Client: My target is ribosome-binding factor A from Desulfatibacillum, a protein that helps the small ribosomal subunit mature. Where does my 69-residue minibinder sit on it?

The target sequence: MKSIGRQDRVAGRIQQELSALIQKRINDPRLEWATITGVKMTKDLKIARVYYCVFGEEEKKIKVGEAFQQAHGFIKRELAKKLGLRYMPELEFFFDESFDYGRKIESILREIGPLDSPEEPEE

The starting binder: SEEIFFKQKLVFQILKNFLMANPEKVTPEVQSYYDKAESLIEQLEKGLSRKKQKELYHTLKEMFRAVNQ

Computed backbone of the complex, before any changes:
Amino acid sequence: MKSIGRQDRVAGRIQQELSALIQKRINDPRLEWATITGVKMTKDLKIARVYYCVFGEEEKKIKVGEAFQQAHGFIKRELAKKLGLRYMPELEFFFDESFDYGRKIESILREIGPLDSPEEPEE
Amino acid sequence: SEEIFFKQKLVFQILKNFLMANPEKVTPEVQSYYDKAESLIEQLEKGLSRKKQKELYHTLKEMFRAVNQ
């Protein structure tokens, strides 16, 4: 059974809501190119380290990074509304330097599995 | 579950963004799996179904394979 701590639960919520925000509230076409690959919380839950990937040339990677910096305040405010956290963590955006498209997809599919097992408890 | 569905959507989004950057990889086979996955995701947004999640898993796996041929 996979252990899920408080940091992982908050990180998972941030990843889900941020991914949806980018897809549904696209006011910046540069962010269309970004995929949120992971979120890691500090132990005190004050900082959320958001990892993203961008396919294509270095110029696009730079533009996406700039878009996150420019949209930082907007993103933080929108996430605060959606999450209802008592204290909204500071967001830090990092390009996922270790990202390997094929390995990432294989990893996620392995985590999910073929769904032949009984449904896991929700939480 | 919702966590599983989110991860399936993540796989689809990664594949979609990869294809946007590599349009020459959009073959008729890839397009077929893309459309099926998109439709299943739309249906699952309206209500989770383990049967449809299993179908989505298979579709995403086949899409990934087709992209890398």
């Amino acid at each position: 059974m996979k252990s899920i701590g408080r940091q992982d639960r908050v990180a998972g919520r941030i990843q889900q809501e941020l991914s949806a925000l980018i897809q549904k509230r696209i006011n910046d076409p540069r962010l269309e190119w970004a995929t949120i690959t992971g979120v890691k919380m500090t132990k005190d839950l004050k900082i959320a380290r958001v990892y993203y990937c961008v396919f294509g040339e270095e110029e696009k990677k730079i533009k996406v990074g700039e878009a996150f910096q420019q949209a930082h305040g907007f993103i933080k405010r929108e996430l605060a509304k959606k999450l209802g956290l008592r204290y909204m963590p500071e967001l830090e955006f990092f390009f996922d330097e270790s990202f390997d498209y094929g390995r990432k997809i294989e990893s996620i599919l392995r985590e999910i599995g073929p769904l032949d097992s009984p449904e896991e408890p929700e939480e | 579950s919702e966590e599983i569905f989110f991860k399936q959507k993540l796989v689809f989004q990664i594949l979609k963004n990869f294809l946007m950057a590599n349009p020459e990889k959009v073959t008729p086979e890839v397009q077929s799996y893309y459309d099926k996955a998109e439709s299943l995701i739309e249906q699952l947004e309206k209500g989770l179904s383990r049967k449809k999640q299993k179908e989505l898993y298979h579709t995403l796996k086949e899409m990934f394979r087709a992209v890398n041929q």

Consultant: The site includes a target helix bearing Tyr101, Ile105, Ile108 and Ile112, the loop after it, and a neighboring surface around Gln16, Thr35 and Phe55. The binder meets it with helices 1 and 3. All the structures and binding outcomes here are computed predictions, not measurements.

Client: Before I put R50K+V67F on the order sheet, does it hurt binding?

Consultant: Yes, predicted binding suffers. In binder helix 3, Arg50 hydrogen-bonds to the backbone of target Leu115 and Ser117, whereas lysine only grazes Ser117. Phe67 also gives up valine's faint contact with target Tyr101. Arginine's branched tip may hold this loop better, though the two substitutions aren't separated.

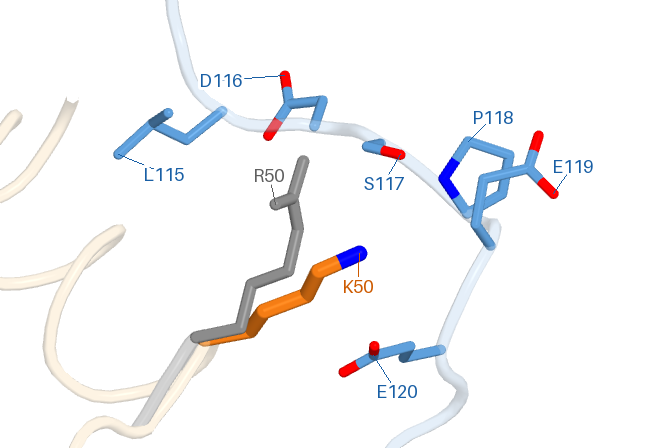
R50K beside target Leu115 through Glu120, with the old side chain gray, the new one orange and target residues blue. Each close-up shows one of several predicted models, with close polar atoms joined by dashes; the text goes by what most predictions agree on, which may be fewer bonds.

Client: What happens to affinity when S1E+L15F is introduced?

Consultant: Predicted affinity falls. Glu1, at the binder's tip, loses serine's light touch on target Glu119 and Glu122, perhaps through charge repulsion. In helix 1, Phe15 rests on target Ile105 as leucine does. Elsewhere, binder Arg50 loses its hydrogen bond to target Ser117.

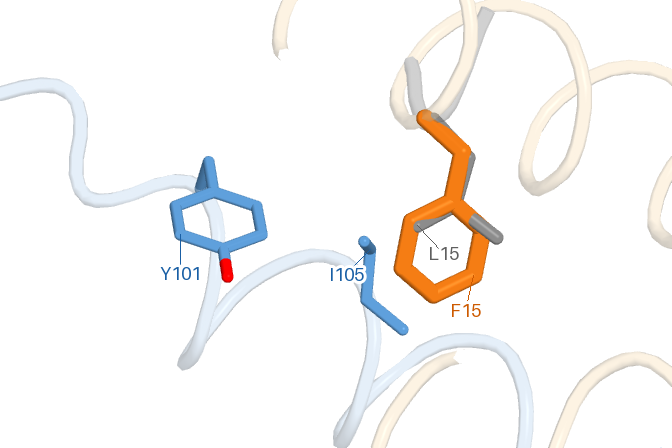
L15F with target Tyr101 and Ile105.

Client: Explain how F6E+N17E changes binding.

Consultant: It erodes predicted binding severely. In helix 1 of the running best, Phe6 lies against target Gln15, Gln16 and Ser19, while Asn17 hydrogen-bonds to target Thr35 and touches Phe55. Burying acids there may be costly, but the mutant has no reliable modelled placement, so its contacts are unknown.

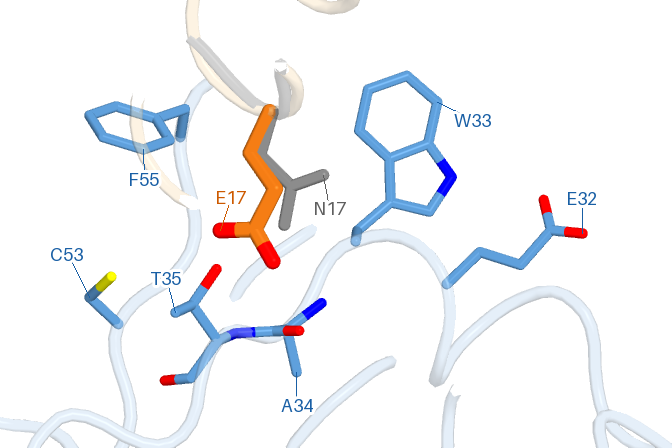
N17E, laid onto the earlier design's pose, near target Glu32, Thr35 and Phe55.

Client: Should I expect F6L+I14M+K61I to leave binding intact, or change it?

Consultant: Expect a change, much for the worse. Besides shrinking Phe6, it alters binder Ile14, which nestles among target Phe55, Phe99, Tyr101 and Ile105, and Lys61 in helix 3, which meets target Leu109. The hydrophobic fit may depend on shape, but the modelled complex is too uncertain to show what fails.

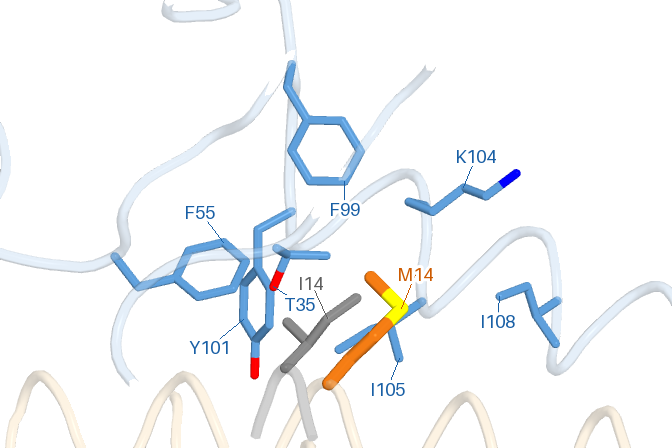
I14M with target Phe55, Phe99, Tyr101 and Ile105.

Client: Does the Q13R+Y34F+N68R mutant bind more tightly than the running best?

Consultant: Yes, it is predicted to, and it becomes the running best. In helix 1, Arg13 trades glutamine's hydrogen bond to target Gln23 for one to the Ala34 backbone, and leans on Thr35. In helix 3, Arg68 forms a salt bridge with target Glu106, where asparagine only brushes Tyr101. Binder position 34, in helix 2, has no lasting contact either way. Either arginine could plausibly contribute.

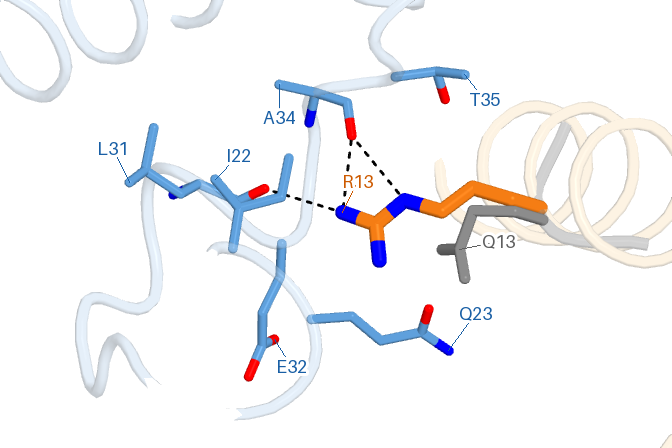
Q13R with target Gln23, Ala34 and Thr35.

Client: Before I order R13F+R68M on that background, does it hurt binding?

Consultant: Yes, binding is predicted to suffer. Phe13 lies against target Gln23 and Thr35 but cannot make arginine's backbone hydrogen bond. Met68 touches target Tyr101 instead of pairing with Glu106. Nonpolar contact seems a poor exchange for these polar links.

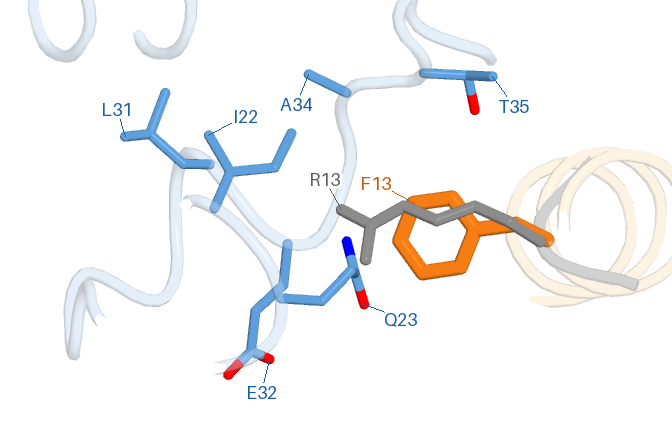
R13F with target Gln23, Ala34 and Thr35.

Client: What happens to affinity with N17Q+M20K?

Consultant: Predicted affinity rises, making this the running best. Binder Asn17 hydrogen-bonds to target Thr35 and the backbone of Trp33 and Ala34; the longer Gln17 bonds to the backbone of Glu32 and Trp33, still touching Phe55. One turn along helix 1, Lys20 gives up methionine's contacts with target Glu32 and Trp33. Binder Lys7 and Arg13 gain contacts with target Ile108 and Gln23, respectively, so the helix may seat better.

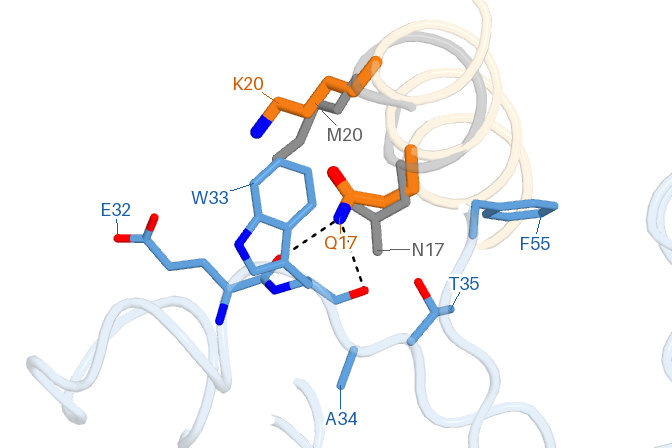
N17Q+M20K with target Glu32, Trp33 and Phe55.

Client: Briefly, how does Q17I+F18Y change binding?

Consultant: It erodes modelled binding. Ile17 touches target Trp33, Ala34, Thr35 and Phe55, but its side chain cannot hydrogen-bond. Next door, Tyr18 keeps phenylalanine's contacts with target Phe55 and Tyr101. Target Glu32 gains a salt bridge with binder Lys20 but loses a backbone bond to binder Arg13. The lost hydrogen bonds may outweigh the gains.

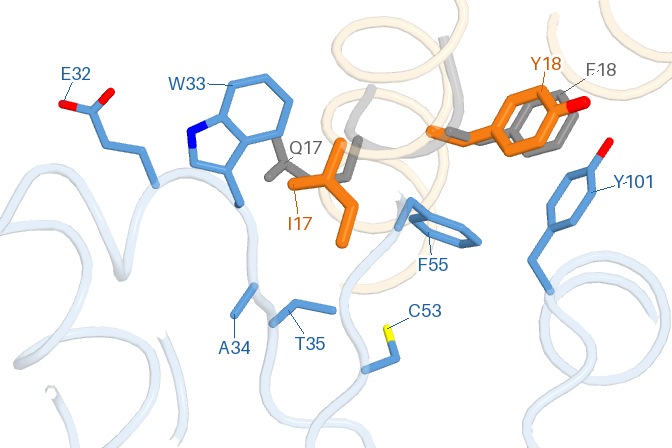
Q17I+F18Y with target Trp33, Thr35, Phe55 and Tyr101.

Client: Should I expect L10A+V11I+R13M to leave binding intact, or change it?

Consultant: Expect a large change for the worse. In helix 1, Ala10 hardly reaches leucine's partner, target Ile108, and Met13 loses arginine's bonds to the target backbone. Ile11 adds target Leu109 to valine's Ile105 and Ile108 contacts, apparently too little to compensate. Binder Ile14 also parts from target Phe55.

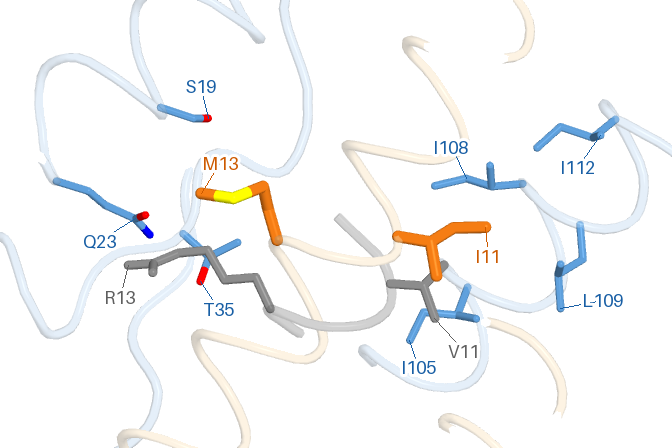
V11I+R13M with target Gln23, Ile105, Ile108 and Leu109.

Client: Does the F6T+E45Y mutant bind more tightly than the running best?

Consultant: No, far less tightly in the prediction. The small Thr6 loses the ring's hold on target Gln15, Gln16 and Ser19, and binder Arg13 and Ile14 shed contacts too. Position 45, in helix 2, has no stable target contact in either design, so I suspect position 6.

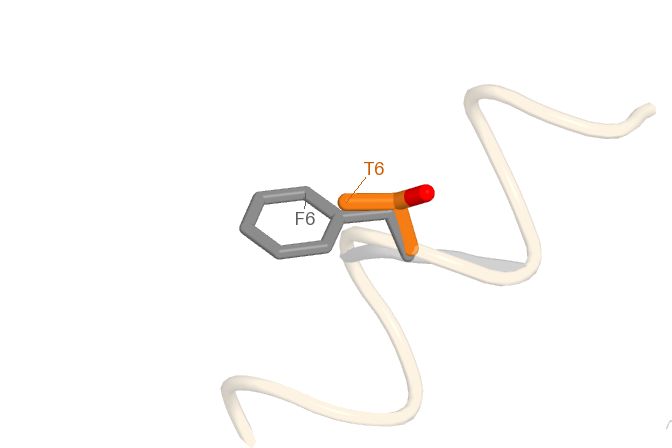
F6T, with the old binder laid onto the new pose and no target residue close enough to draw.

Client: Before F18D+K61E goes on the order sheet, does it hurt binding?

Consultant: Yes, computed binding suffers. Asp18 still meets target Phe55 and Tyr101, even hydrogen-bonding to the latter, but a charge probably suits that aromatic patch less than a ring does. Binder position 61 only skims target Leu109 either way, and binder Ile14 loses target Phe99.

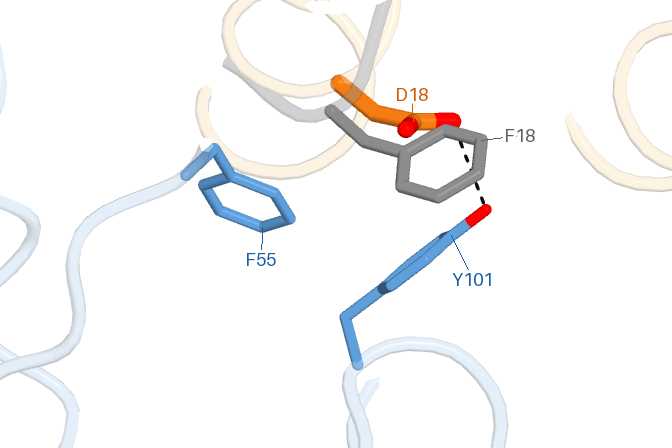
F18D with target Phe55 and Tyr101.

Client: What happens to affinity when F18D+F64V is introduced?

Consultant: Predicted affinity falls sharply. Asp18 behaves as before. In helix 3, Phe64 covers target Gly102, Ile105 and Glu106, while valine scarcely reaches Ile105. The steeper fall than with F18D+K61E suggests that the ring matters, perhaps by filling the space over the target's glycine.

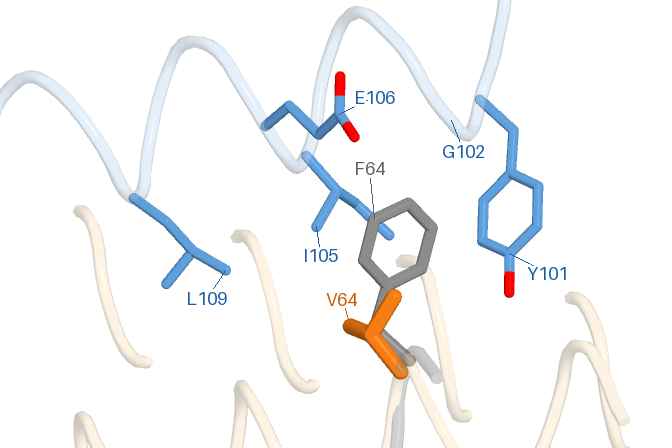
F64V with target Gly102, Ile105 and Glu106.

Client: How does L10K+K61Q change binding?

Consultant: It greatly erodes predicted binding, leaving no trustworthy pose to inspect. In the running best, Leu10 sits against target Ile108, while Lys61 only grazes target Leu109. Placing a charge against isoleucine is my guess at the larger cost.

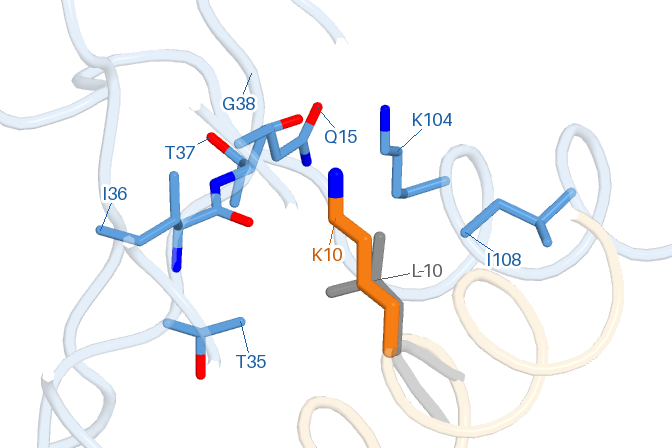
L10K, laid onto the earlier design's pose, near target Thr35, Lys104 and Ile108.

Client: Should I expect F6Y+R13Y to preserve binding, or change it?

Consultant: Expect it to change, much for the worse. Tyr6 keeps target Gln16 but loses Gln15 and Ser19, so its added hydroxyl may fit poorly. Tyr13 retains arginine's contacts except the backbone bond to target Glu32, and binder Ile14 loses target Phe99. These shifts only partly explain so large a drop.

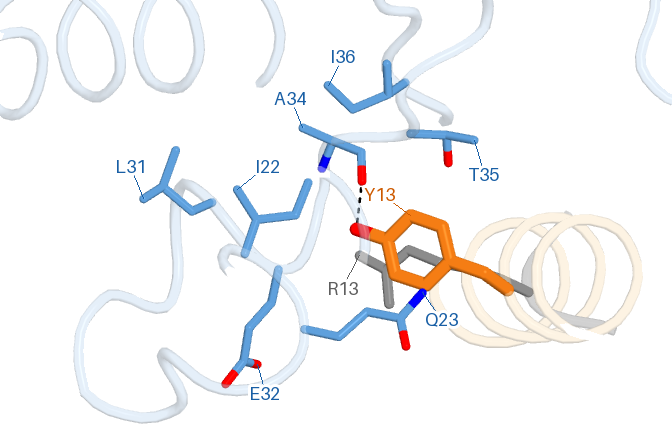
R13Y with target Gln23, Glu32, Ala34 and Thr35.

Client: Does F18Q+K20L+Q53A bind more tightly than the running best?

Consultant: No, it is predicted to bind far less tightly. Gln18 still touches target Phe55 and Tyr101, but binder Ile14 and Ala21 both lose Phe55. Binder position 20 stays disengaged, and position 53 in helix 3 still just brushes target Leu115. Removing the ring may loosen the surrounding hydrophobic cluster.

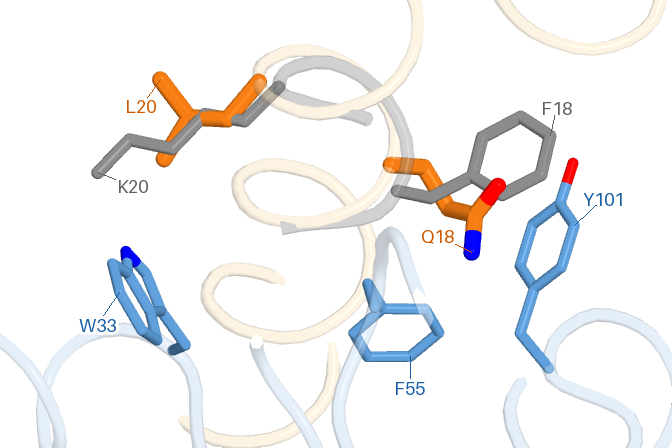
F18Q+K20L with target Trp33, Phe55 and Tyr101.

Client: Before I order R13N+F64Y, tell me: does it hurt binding?

Consultant: Yes, predicted binding suffers badly. The short Asn13 loses arginine's backbone bonds and barely reaches target Gln23. Tyr64 keeps the ring's contacts, adds target Tyr101 and hydrogen-bonds to Glu106, but binder Arg68 loses its salt bridge to that same glutamate. The new bond may displace a more useful one.

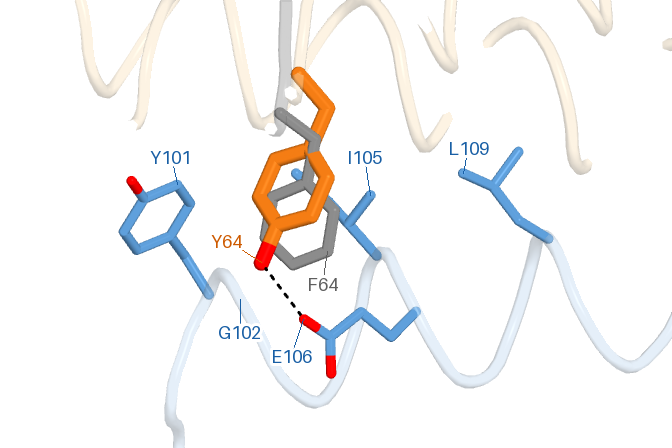
F64Y with target Tyr101, Gly102, Ile105 and Glu106.

Client: What happens to affinity with K7I+R13L+F64R?

Consultant: Predicted affinity falls steeply, and the binder's placement is unresolved. The substitutions remove the Lys7 charge in helix 1 that pairs with target Glu111, strip out Arg13's hydrogen-bonding group, and put a charge where Phe64 meets target Ile105. Any of these could contribute.

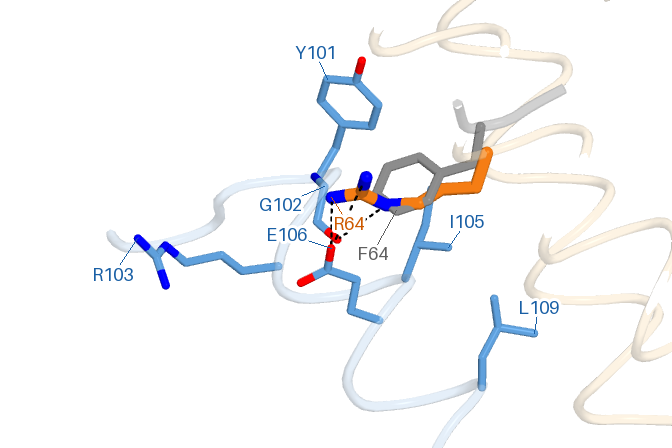
F64R with target Gly102, Ile105 and Glu106.

Client: Explain briefly how F18A+Q53N changes binding.

Consultant: It erodes computed binding heavily. Ala18 still touches target Phe55 and Tyr101 but offers much less surface, which probably matters. Asn53, like glutamine, only skims target Leu115. Farther off, binder Lys7 and Tyr57 lose packing against target Glu111 and Pro114, respectively.

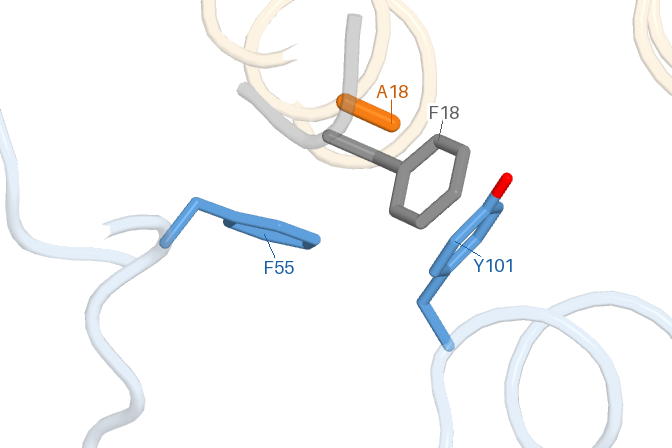
F18A with target Phe55 and Tyr101.

Client: Should I expect E3Y+L44A to leave binding intact, or change it?

Consultant: Expect a change for the better, making this the running best. Early in helix 1, Glu3 only grazes target Gln16, whereas Tyr3 lies against target Glu111 and hydrogen-bonds to it. Binder Lys7 loses its packing there but keeps the salt bridge. Position 44, in helix 2, has no persistent target contact either way. Tyrosine is the likelier cause, though an indirect effect of Ala44 remains possible.

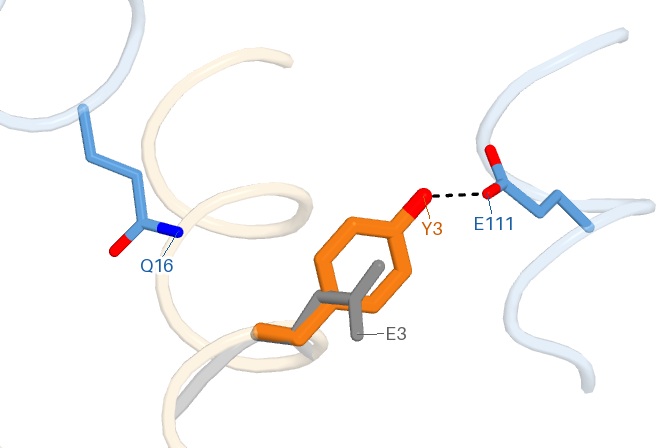
E3Y with target Gln16 and Glu111.

Client: Which design comes out best overall?

Consultant: The one carrying E3Y+Q13R+N17Q+M20K+Y34F+L44A+N68R. It is predicted to bind far better than the starting binder, with a confidently modelled interface.

Its sequence: SEYIFFKQKLVFRILKQFLKANPEKVTPEVQSYFDKAESLIEQAEKGLSRKKQKELYHTLKEMFRAVRQ

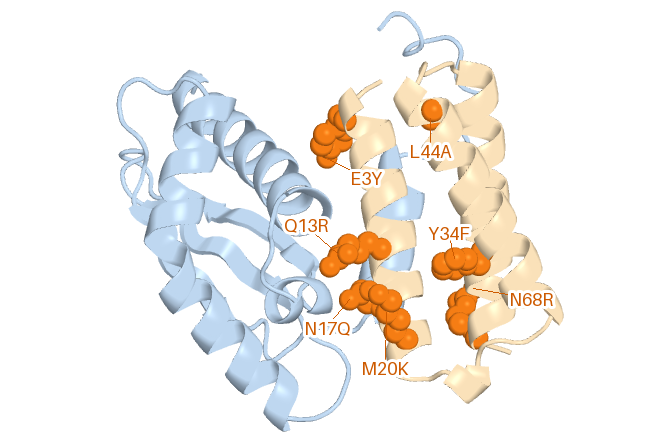
The whole final complex, with the target pale blue, the binder pale orange and side chains that differ from the start as orange spheres.

Client: So what does this target want from a binder?

Consultant: The predictions favor a hydrophobic center edged with polar links, though every mutant combines substitutions, so single-position lessons are inferences. Binder Leu10, Val11, Ile14 and Leu15 cover the target surface around Ile105 and Ile108. Phenylalanine is favored at binder position 6 against target Gln15, Gln16 and Ser19, at 18 against target Phe55 and Tyr101, and at 64 over target Gly102 and Ile105.

Around that center, they favor long hydrogen-bond donors that reach the target backbone: binder Arg13, Gln17 and Arg50. They also favor partners for the target's acids, with binder Tyr3 and Lys7 at Glu111 and binder Arg68 at Glu106.

They argue against shrinking those phenylalanines or swapping them for tyrosine, putting charges into the hydrophobic center, and trading backbone hydrogen bonds for nonpolar contact alone.